The target is the antitermination protein from Enterobacteriaceae.

Target sequence: MKKTKFKNLLPRTEAIASLEVGDSILLAPYNDGEYAREQASIKSAAVRKGMHVALKQVMAVIEGEVVQYMIRVTRIK

Starting nanobody, numbered sequentially along the chain: EVQLVESGGGLVQPGGSLRLSCAASGRTISTFSTAWFRQAPGQEREFVAGIGGSGGSKLYADSVRGRFTNSRDNSKNTLYLQMNSLRAEDTAVYYCAALRVRGVGVIVPGPNYDYWGQGTLVTVSS

Co-folded model of the target and the binder:
Amino acid sequence: MKKTKFKNLLPRTEAIASLEVGDSILLAPYNDGEYAREQASIKSAAVRKGMHVALKQVMAVIEGEVVQYMIRVTRIK
Amino acid sequence: EVQLVESGGGLVQPGGSLRLSCAASGRTISTFSTAWFRQAPGQEREFVAGIGGSGGSKLYADSVRGRFTNSRDNSKNTLYLQMNSLRAEDTAVYYCAALRVRGVGVIVPGPNYDYWGQGTLVTVSS
């Protein structure tokens, strides 16, 4: 059994753009680890797409039992 | 939109087994993190078992490890929980839950899921 590293299925901008109103997607924080900066970047990307989003930090487990805090992005409008 | 419907709950003696099913509709669950939770009276919902996006990774609560096995059949868009060696403390309403994830192998052990079933009651009683 080999440890599988985390893989992104979509670029961040594309993942946000794919949201329907009322829907969410869980995004990994980027390498700097600063949730405030990541949250601001995500909100800015959503505004550029004409969207209103709500963000929530959630704890997740990645294969190989690495605990990581991630950002749940919910489209409001 | 995803709708989730649990089935398979019932009354069973200690040491017995049950298999729960969770049928998903509306969207395929292959890109979702999916999980089973349970809630006993007066308690918060408790993570039981999870499967990451693409179905490769699994996680179990310590209290059920070795006794419960979760699985997912993407062709039937259905989750399963095989519960063996049941104990009185396993008595609860069992819920399935789904959250769309960007990454493979991500499992959320907390209650931050978008979609929930209505629950199926499991009673373990001598």
């Amino acid at each position: 059994m080999k440890k599988t590293k985390f893989k992104n299925l979509l670029p961040r901008t594309e993942a946000i753009a794919s949201l329907e109103v009322g829907d969410s997607i869980l995004l990994a924080p980027y390498n700097d680890g600063e949730y405030a900066r990541e949250q601001a970047s995500i909100k800015s990307a959503a505004v550029r797409k004409g969207m209103h989003v709500a963000l929530k930090q959630v704890m997740a487990v990645i294969e190989g039992e690495v605990v990581q805090y991630m950002i749940r992005v919910t489209r409001i409008k | 939109e995803v709708q989730l419907v649990e089935s398979g709950g019932g009354l069973v003696q200690p040491g017995g087994s049950l298999r729960l099913s969770c049928a998903a509709s509306g969207r395929t669950i292959s890109t979702f993190s999916t999980a089973w939770f349970r809630q006993a009276p007066g308690q918060e919902r408790e993570f039981v078992a999870g499967i990451g996006g693409s179905g490769g990774s699994k996680l179990y609560a310590d209290s059920v490890r070795g006794r419960f096995t979760n699985s997912r059949d993407n062709s039937k868009n259905t989750l399963y929980l095989q519960m063996n060696s049941l104990r009185a403390e396993d008595t609860a309403v069992y819920y399935c839950a789904a959250l769309r994830v960007r990454g493979v192998g991500v499992i959320v052990p907390g209650p931050n899921y978008d979609y929930w079933g209505q629950g199926t009651l499991v009673t373990v009683s001598s």

All structures and outcomes described here were computed, and none rests on a binding measurement.

## Trial 1

V106->I + D114->E, both in CDR3, was predicted to bind far worse than the starting design, which remained the parent (the best design so far). V106 had rested against target F6 and M70, while D114 hydrogen-bonded to target S24 and formed a salt bridge with target R72. Each mutation added a carbon, possibly upsetting a close fit, but the variant could not be placed reliably and neither could be blamed individually.

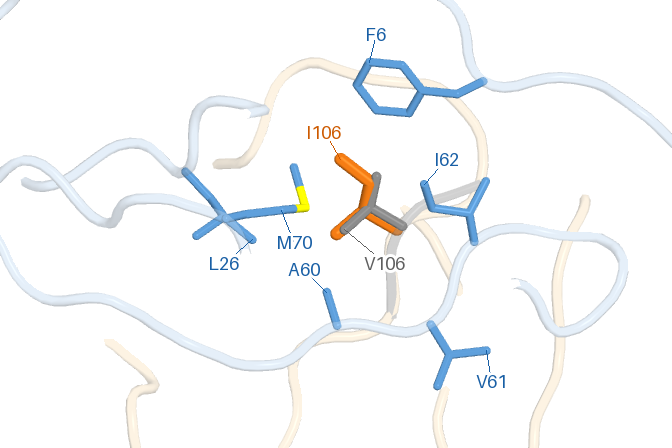
V106->I, overlaid on the parent's pose near target F6, I62 and M70, with the old side chain gray, the new one orange and target residues blue. Here and below, any dashes link polar atoms that lie close in one sampled model; the text follows the consensus of the predictions, so the two can differ.

## Trial 2

D114->N alone was also predicted to bind far worse. No dependable complex emerged. Asparagine keeps the size of aspartate but cannot form the salt bridge with target R72, suggesting that this charge pair outweighed any repulsion from nearby target D23.

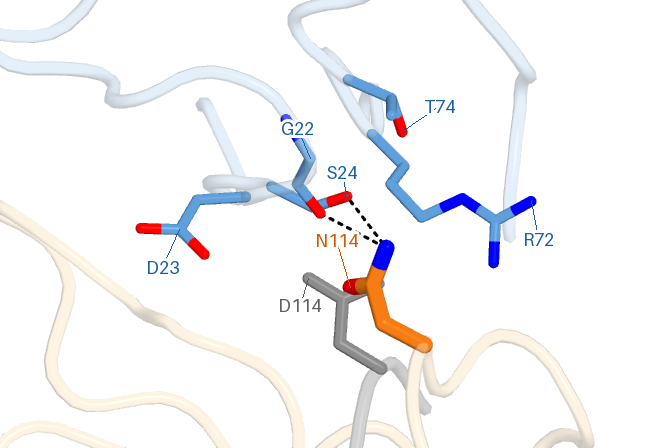
D114->N beside target D23, S24 and R72.

## Trial 3

The CDR3 pair R102->L + G103->T was predicted to bind better and became the parent. R102 had lain against target I25, with a backbone hydrogen bond to target L26. Leucine kept both, added a backbone bond to target L9 and reached target N8, L10, A15 and L27, a largely nonpolar patch that plausibly suited it better than arginine. Where glycine had only grazed the surface, T103 contacted target F6 and hydrogen-bonded to target N8. Either mutation could have supplied the gain.

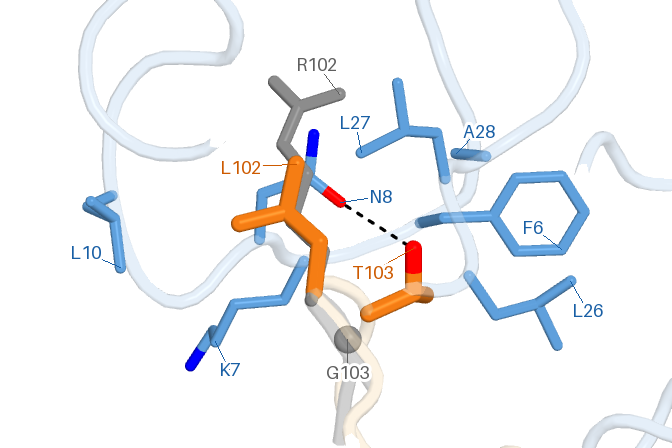
R102->L + G103->T among target F6, N8, L10 and L27.

## Trial 4

Far worse binding was predicted for L59->M + G105->R + V108->P + Y115->E. In the parent, CDR2 residue L59 touched target V61; in CDR3, G105 skimmed target V61 to E63, V108 met target V58 and Y115 hydrogen-bonded to target D23. The variant's position was too uncertain to interpret, although proline could have distorted the loop and glutamate could have repelled target D23.

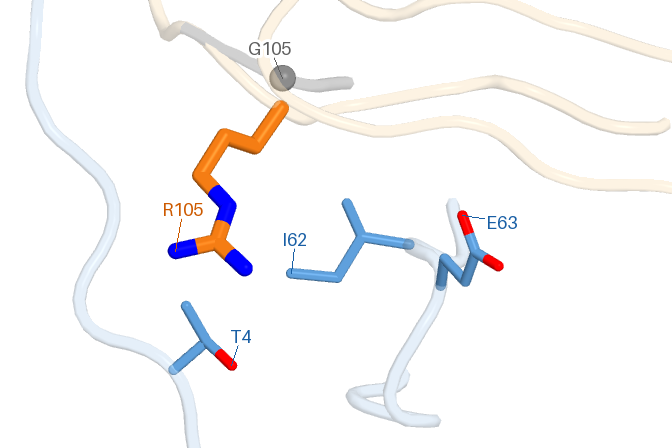
G105->R near target T4, I62 and E63.

## Trial 5

T103->H + V108->W + N112->I + Y113->N, all in CDR3, was predicted to bind far worse and gave no trustworthy pose. Isoleucine could not reproduce the side-chain hydrogen bond from N112 to target K56, and larger rings may have fitted poorly where T103 met target F6 and N8 and V108 met target V58. Y113 had been only marginally in contact with target R72.

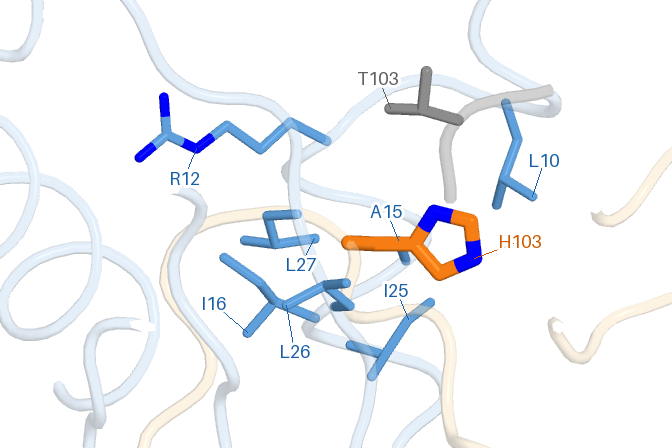
T103->H, overlaid on the parent's pose near target L10, R12, I25 and L27.

## Trial 6

With N112->D in CDR3, the nanobody was predicted to bind better, and the mutation was carried forward. The hydrogen bond to target K56 became a salt bridge, while contact with target V58 persisted. Since the side chain hardly changed shape, the gain probably came from placing a negative charge beside the lysine.

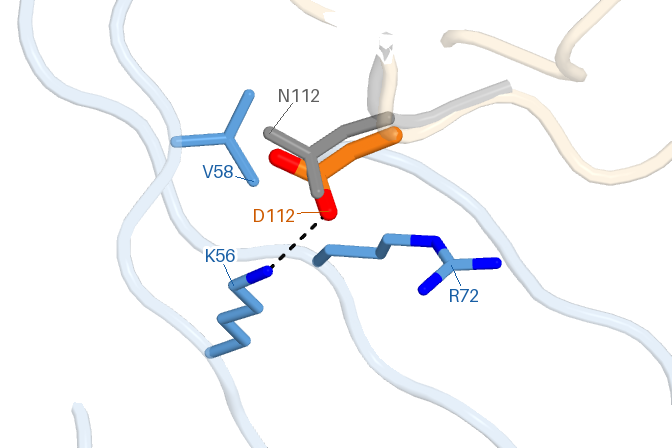
N112->D with target K56, V58 and R72.

## Trial 7

R27->L + G105->Y was predicted to bind worse than the new parent. In CDR1, R27 had only brushed target D23, and leucine made no lasting contact. In CDR3, tyrosine lost the backbone hydrogen bond between G105 and target E63 and gained no substantial packing. Glycine may allow a backbone shape that favors this bond, though the mutation was not tested alone.

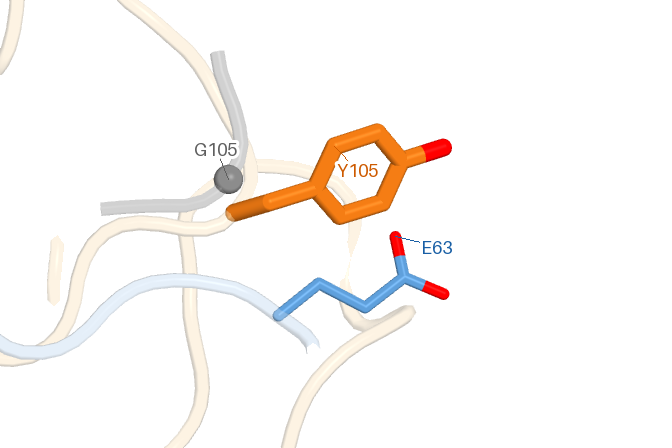
G105->Y next to target E63.

## Trial 8

Worse binding was predicted for S54->R + S57->Y + L59->F + T103->G. In CDR2, Y57 extended the serine's contact with target E63 to target I62 and the backbone of target E65. F59 kept target V61 and also reached target E65, whereas R54 made no stable contact. Glycine at 103, however, gave up the hydrogen bond to target N8 and most contact with target F6, and neighboring binder V104 separated from target K7. These CDR3 losses may have outweighed the CDR2 gains.

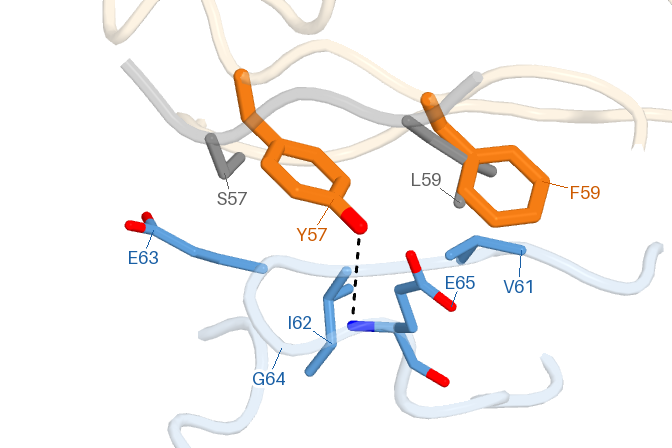
S57->Y + L59->F along target V61 to E65.

## Trial 9

The CDR3 combination L102->I + T103->E + I107->V + D112->N was predicted to bind far worse, with no reliable placement on the target. It undid the favorable charge beside target K56, changed the branching of the side chain nestled against target I25 and L27, and introduced a charge where threonine had met target F6. I107 had bonded to target V61 through its backbone, which valine could in principle also do. The individual effects remained unresolved.

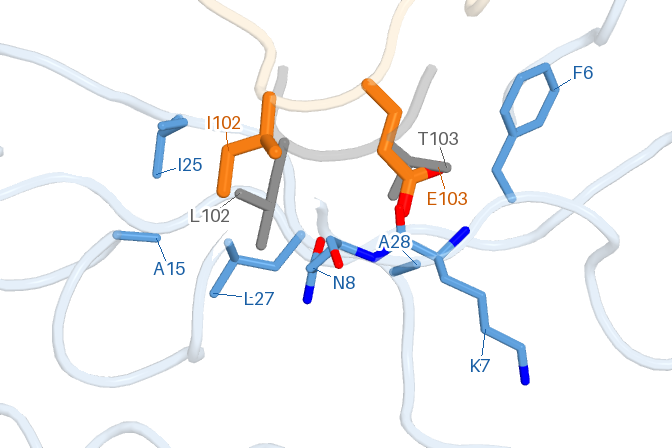
L102->I + T103->E near target F6, N8, I25 and L27.

## Trial 10

The single CDR3 mutation V101->Y was predicted to bind far worse. Valine had sat against target L26, whereas tyrosine contacted target L9 instead. Binder T31 lost target L9, V104 lost target K7, and the backbone bond from G105 to target E63 disappeared. The ring was probably too large for the valine's site and disturbed the loop beyond it.

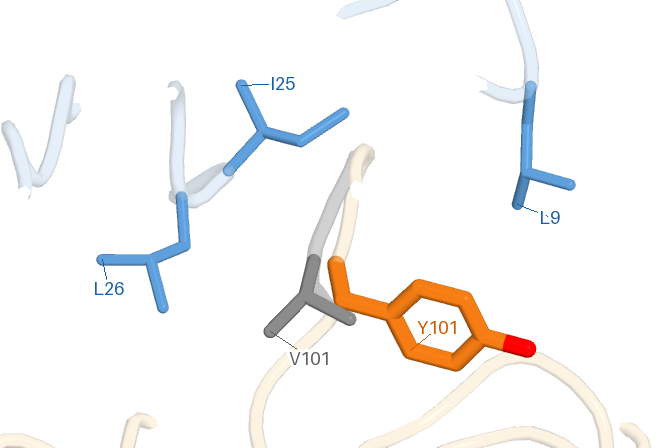
V101->Y with target L9, I25 and L26.

## Trial 11

S54->T + K58->S + T103->Q + D112->R was predicted to bind worse. The two CDR2 positions contributed little before or after. Q103 preserved the threonine's contacts and extended to target L27 and A28, although binder L102 lost target A15. R112 replaced the salt bridge to target K56 with a pairing of like charges, the likeliest liability given trial 6.

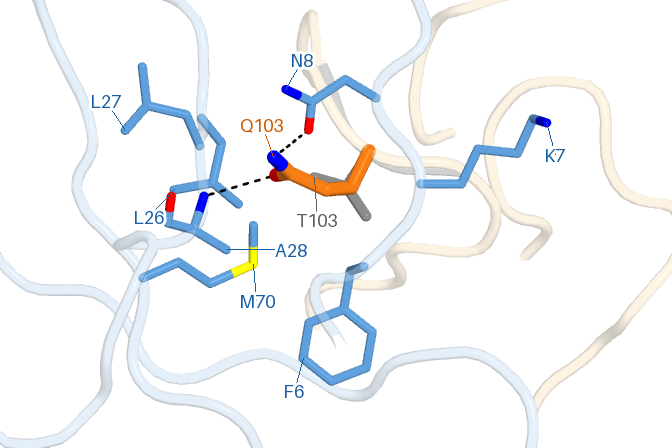
T103->Q among target F6, N8, L27 and A28.

## Trial 12

G53->R + S57->Y + L59->Y + P109->V was predicted to bind better, and all four mutations entered the parent. In CDR2, R53 made no persistent contact, Y57 added target I62 to the existing contact with target E63, and Y59 spanned target V61 and V67. In CDR3, V109 kept contact with target M59, exchanged target V61 for V67 and formed a backbone hydrogen bond with target M59. Valine has the amide hydrogen that proline lacks, which may have allowed this bond.

The pose also shifted. Binder R100 traded its hydrogen bond to target S18 for a salt bridge with target D23, L102 moved toward target L19, and T103 came to lie on target L26. No one mutation could be credited.

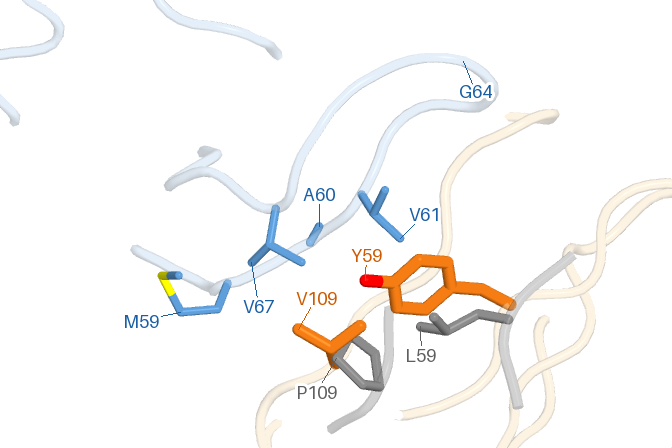
P109->V + L59->Y near target M59, V61 and V67.

## Trial 13

For Y57->S + Y59->L + L99->T + R100->A, the prediction was far worse binding. The CDR2 reversions gave up contacts with target I62, E63 and V67. In CDR3, A100 lost the salt bridge with target D23, and L102 left target L19 and I25. New hydrogen bonds, from T99 to target R72 and between the backbones of A100 and target S24, apparently could not compensate.

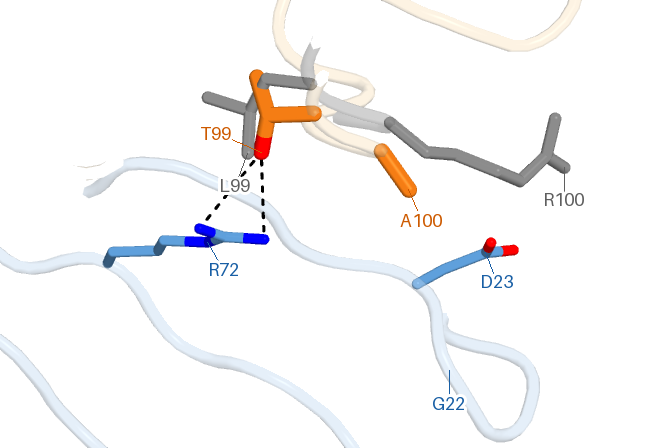
R100->A + L99->T near target G22, D23 and R72.

## Trial 14

G105->N + V106->L + V108->F + D112->Q, within CDR3, was predicted to bind far worse and left the binding mode undetermined. V106 had nestled among target L26, I62 and M70, and V108 between target L26 and V58, so larger side chains may have crowded both sites. The variant also replaced the glycine bonded to target E63 and removed the charge paired with target K56.

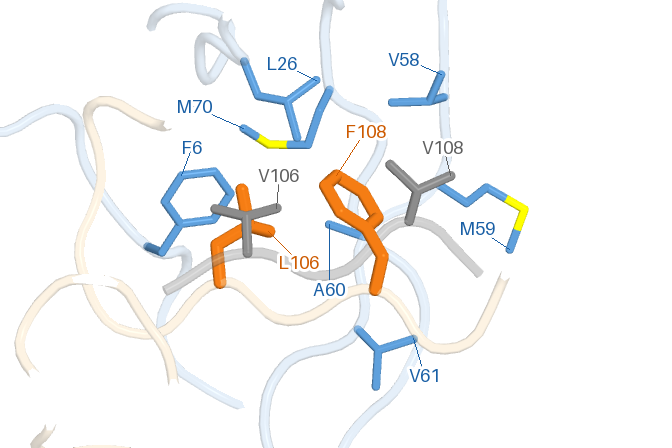
V106->L + V108->F among target L26, V58, V61 and M70.

## Trial 15

Y57->N + V101->L + L102->K + D114->E was predicted to bind worse. N57 kept target E63 but lost target I62. L101 added contact with target I25, while K102 let go of target L19, D23 and I25, consistent with a charged side chain suiting a partly nonpolar site poorly. E114 lost the salt bridge with target R72 despite retaining its charge, suggesting that length also mattered there.

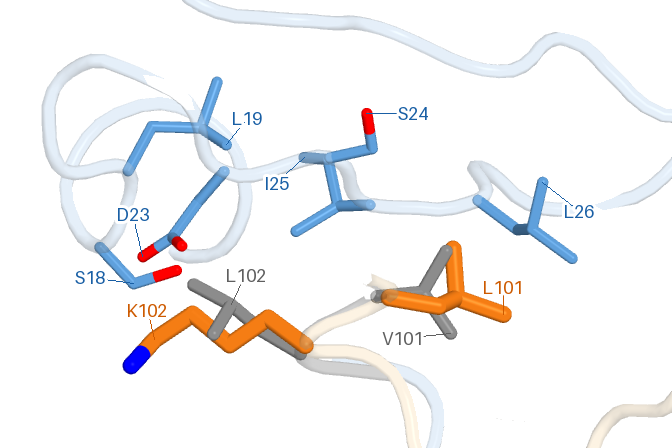
L102->K + V101->L along target S18, L19 and D23 to L26.

## Trial 16

Binding was predicted to be worse with Y59->L + V106->T. Leucine held target V61 but no longer reached target V67. Threonine, similar in shape to valine but polar, retained target M70 and lost target L26 and I62. The pose shifted, with binder R100 returning from target D23 to S18. Reduced nonpolar contact at either mutated position could have been responsible.

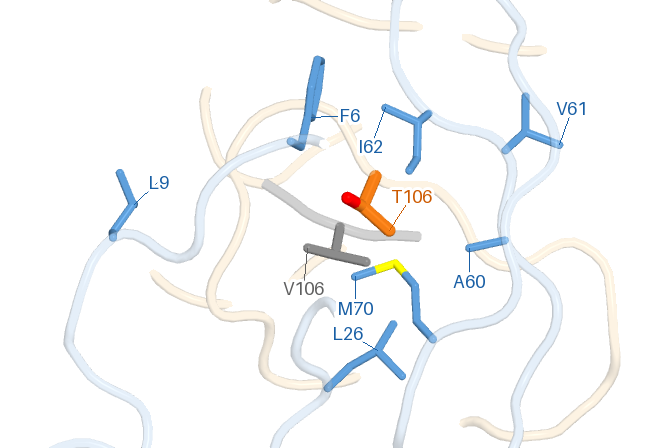
V106->T among target L26, I62 and M70.

## Trial 17

Y57->S + Y59->L + R100->A + T103->N was predicted to bind worse. S57 hydrogen-bonded to target E63, but the tyrosines' contacts with target I62 and V67 vanished, as did the salt bridge from R100 to target D23. Binder G110 also lost its backbone bond to target M59. N103 reproduced the threonine's packing and hydrogen bond at target L26, making it the least likely cause.

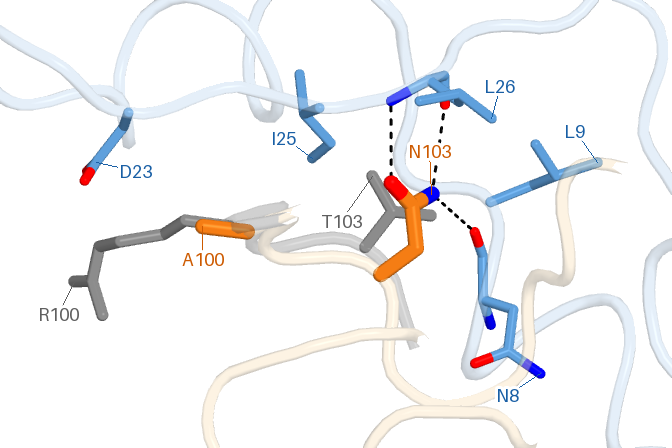
T103->N + R100->A near target D23, I25 and L26.

## Trial 18

S33->I in CDR1 was predicted to bind about as well as the parent and was not retained. Serine had made no steady contact, and isoleucine only grazed target L26, while binder L102 lost target L19. The position appeared peripheral to the interface.

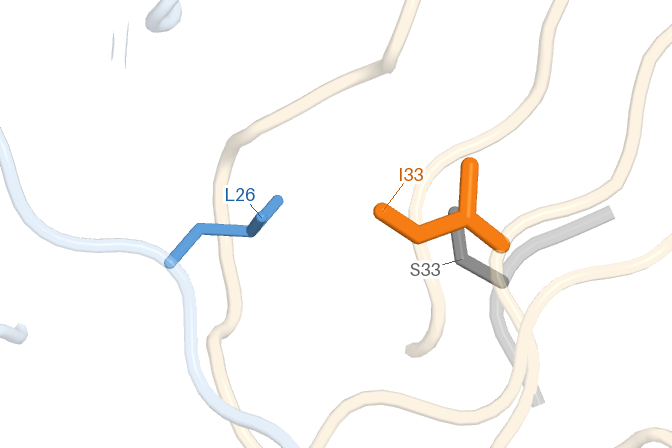
S33->I beside target L26.

## Final design and target preferences

The best design came from trial 12 and was predicted to bind far better than the start, with a confidently modelled interface. It carried G53->R + S57->Y + L59->Y + R102->L + G103->T + P109->V + N112->D.

Final sequence: EVQLVESGGGLVQPGGSLRLSCAASGRTISTFSTAWFRQAPGQEREFVAGIGRSGGYKYYADSVRGRFTNSRDNSKNTLYLQMNSLRAEDTAVYYCAALRVLTVGVIVVGPDYDYWGQGTLVTVSS

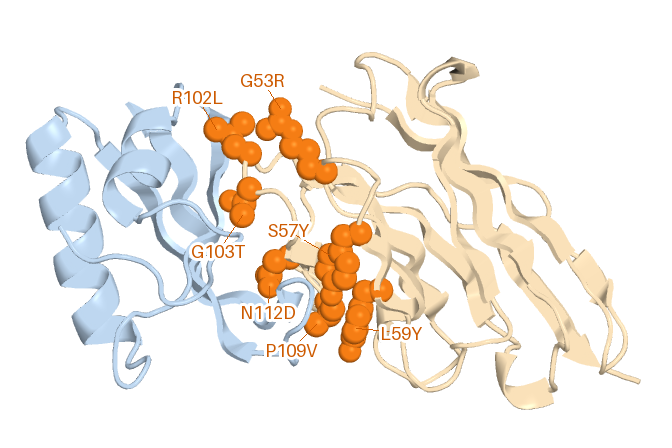
The final complex, with the target pale blue, the binder pale orange and side chains that differ from the start as orange spheres.

The predictions favored an interface carried by CDR3, with backbone hydrogen bonds from binder residues 102, 105, 107, 109 and 110 to target S24, E63, V61 and M59. Compact nonpolar side chains suited this loop: valines at binder 101, 106 and 108 around target L26, leucine at 102 against target L19 and I25, and valine at 109 on target M59. The best design also kept glycine at 105 and a small polar residue at 103.

Complementary charges flanked this core, with binder D112 facing target K56, D114 facing target R72 and R100 facing target D23. In CDR2, tyrosines at 57 and 59 covered target I62, E63, V61 and V67. Only the two aspartates and V101 were supported by single mutations; the other preferences were inferred from combinations.

The predictions argued against an aromatic ring at binder 101 and against removing the negative charge at 112 or 114. More tentatively, they disfavored lengthening D114, enlarging residues 105, 106 or 108, placing polar or charged side chains at 102 or 106, and shortening R100 or the CDR2 tyrosines.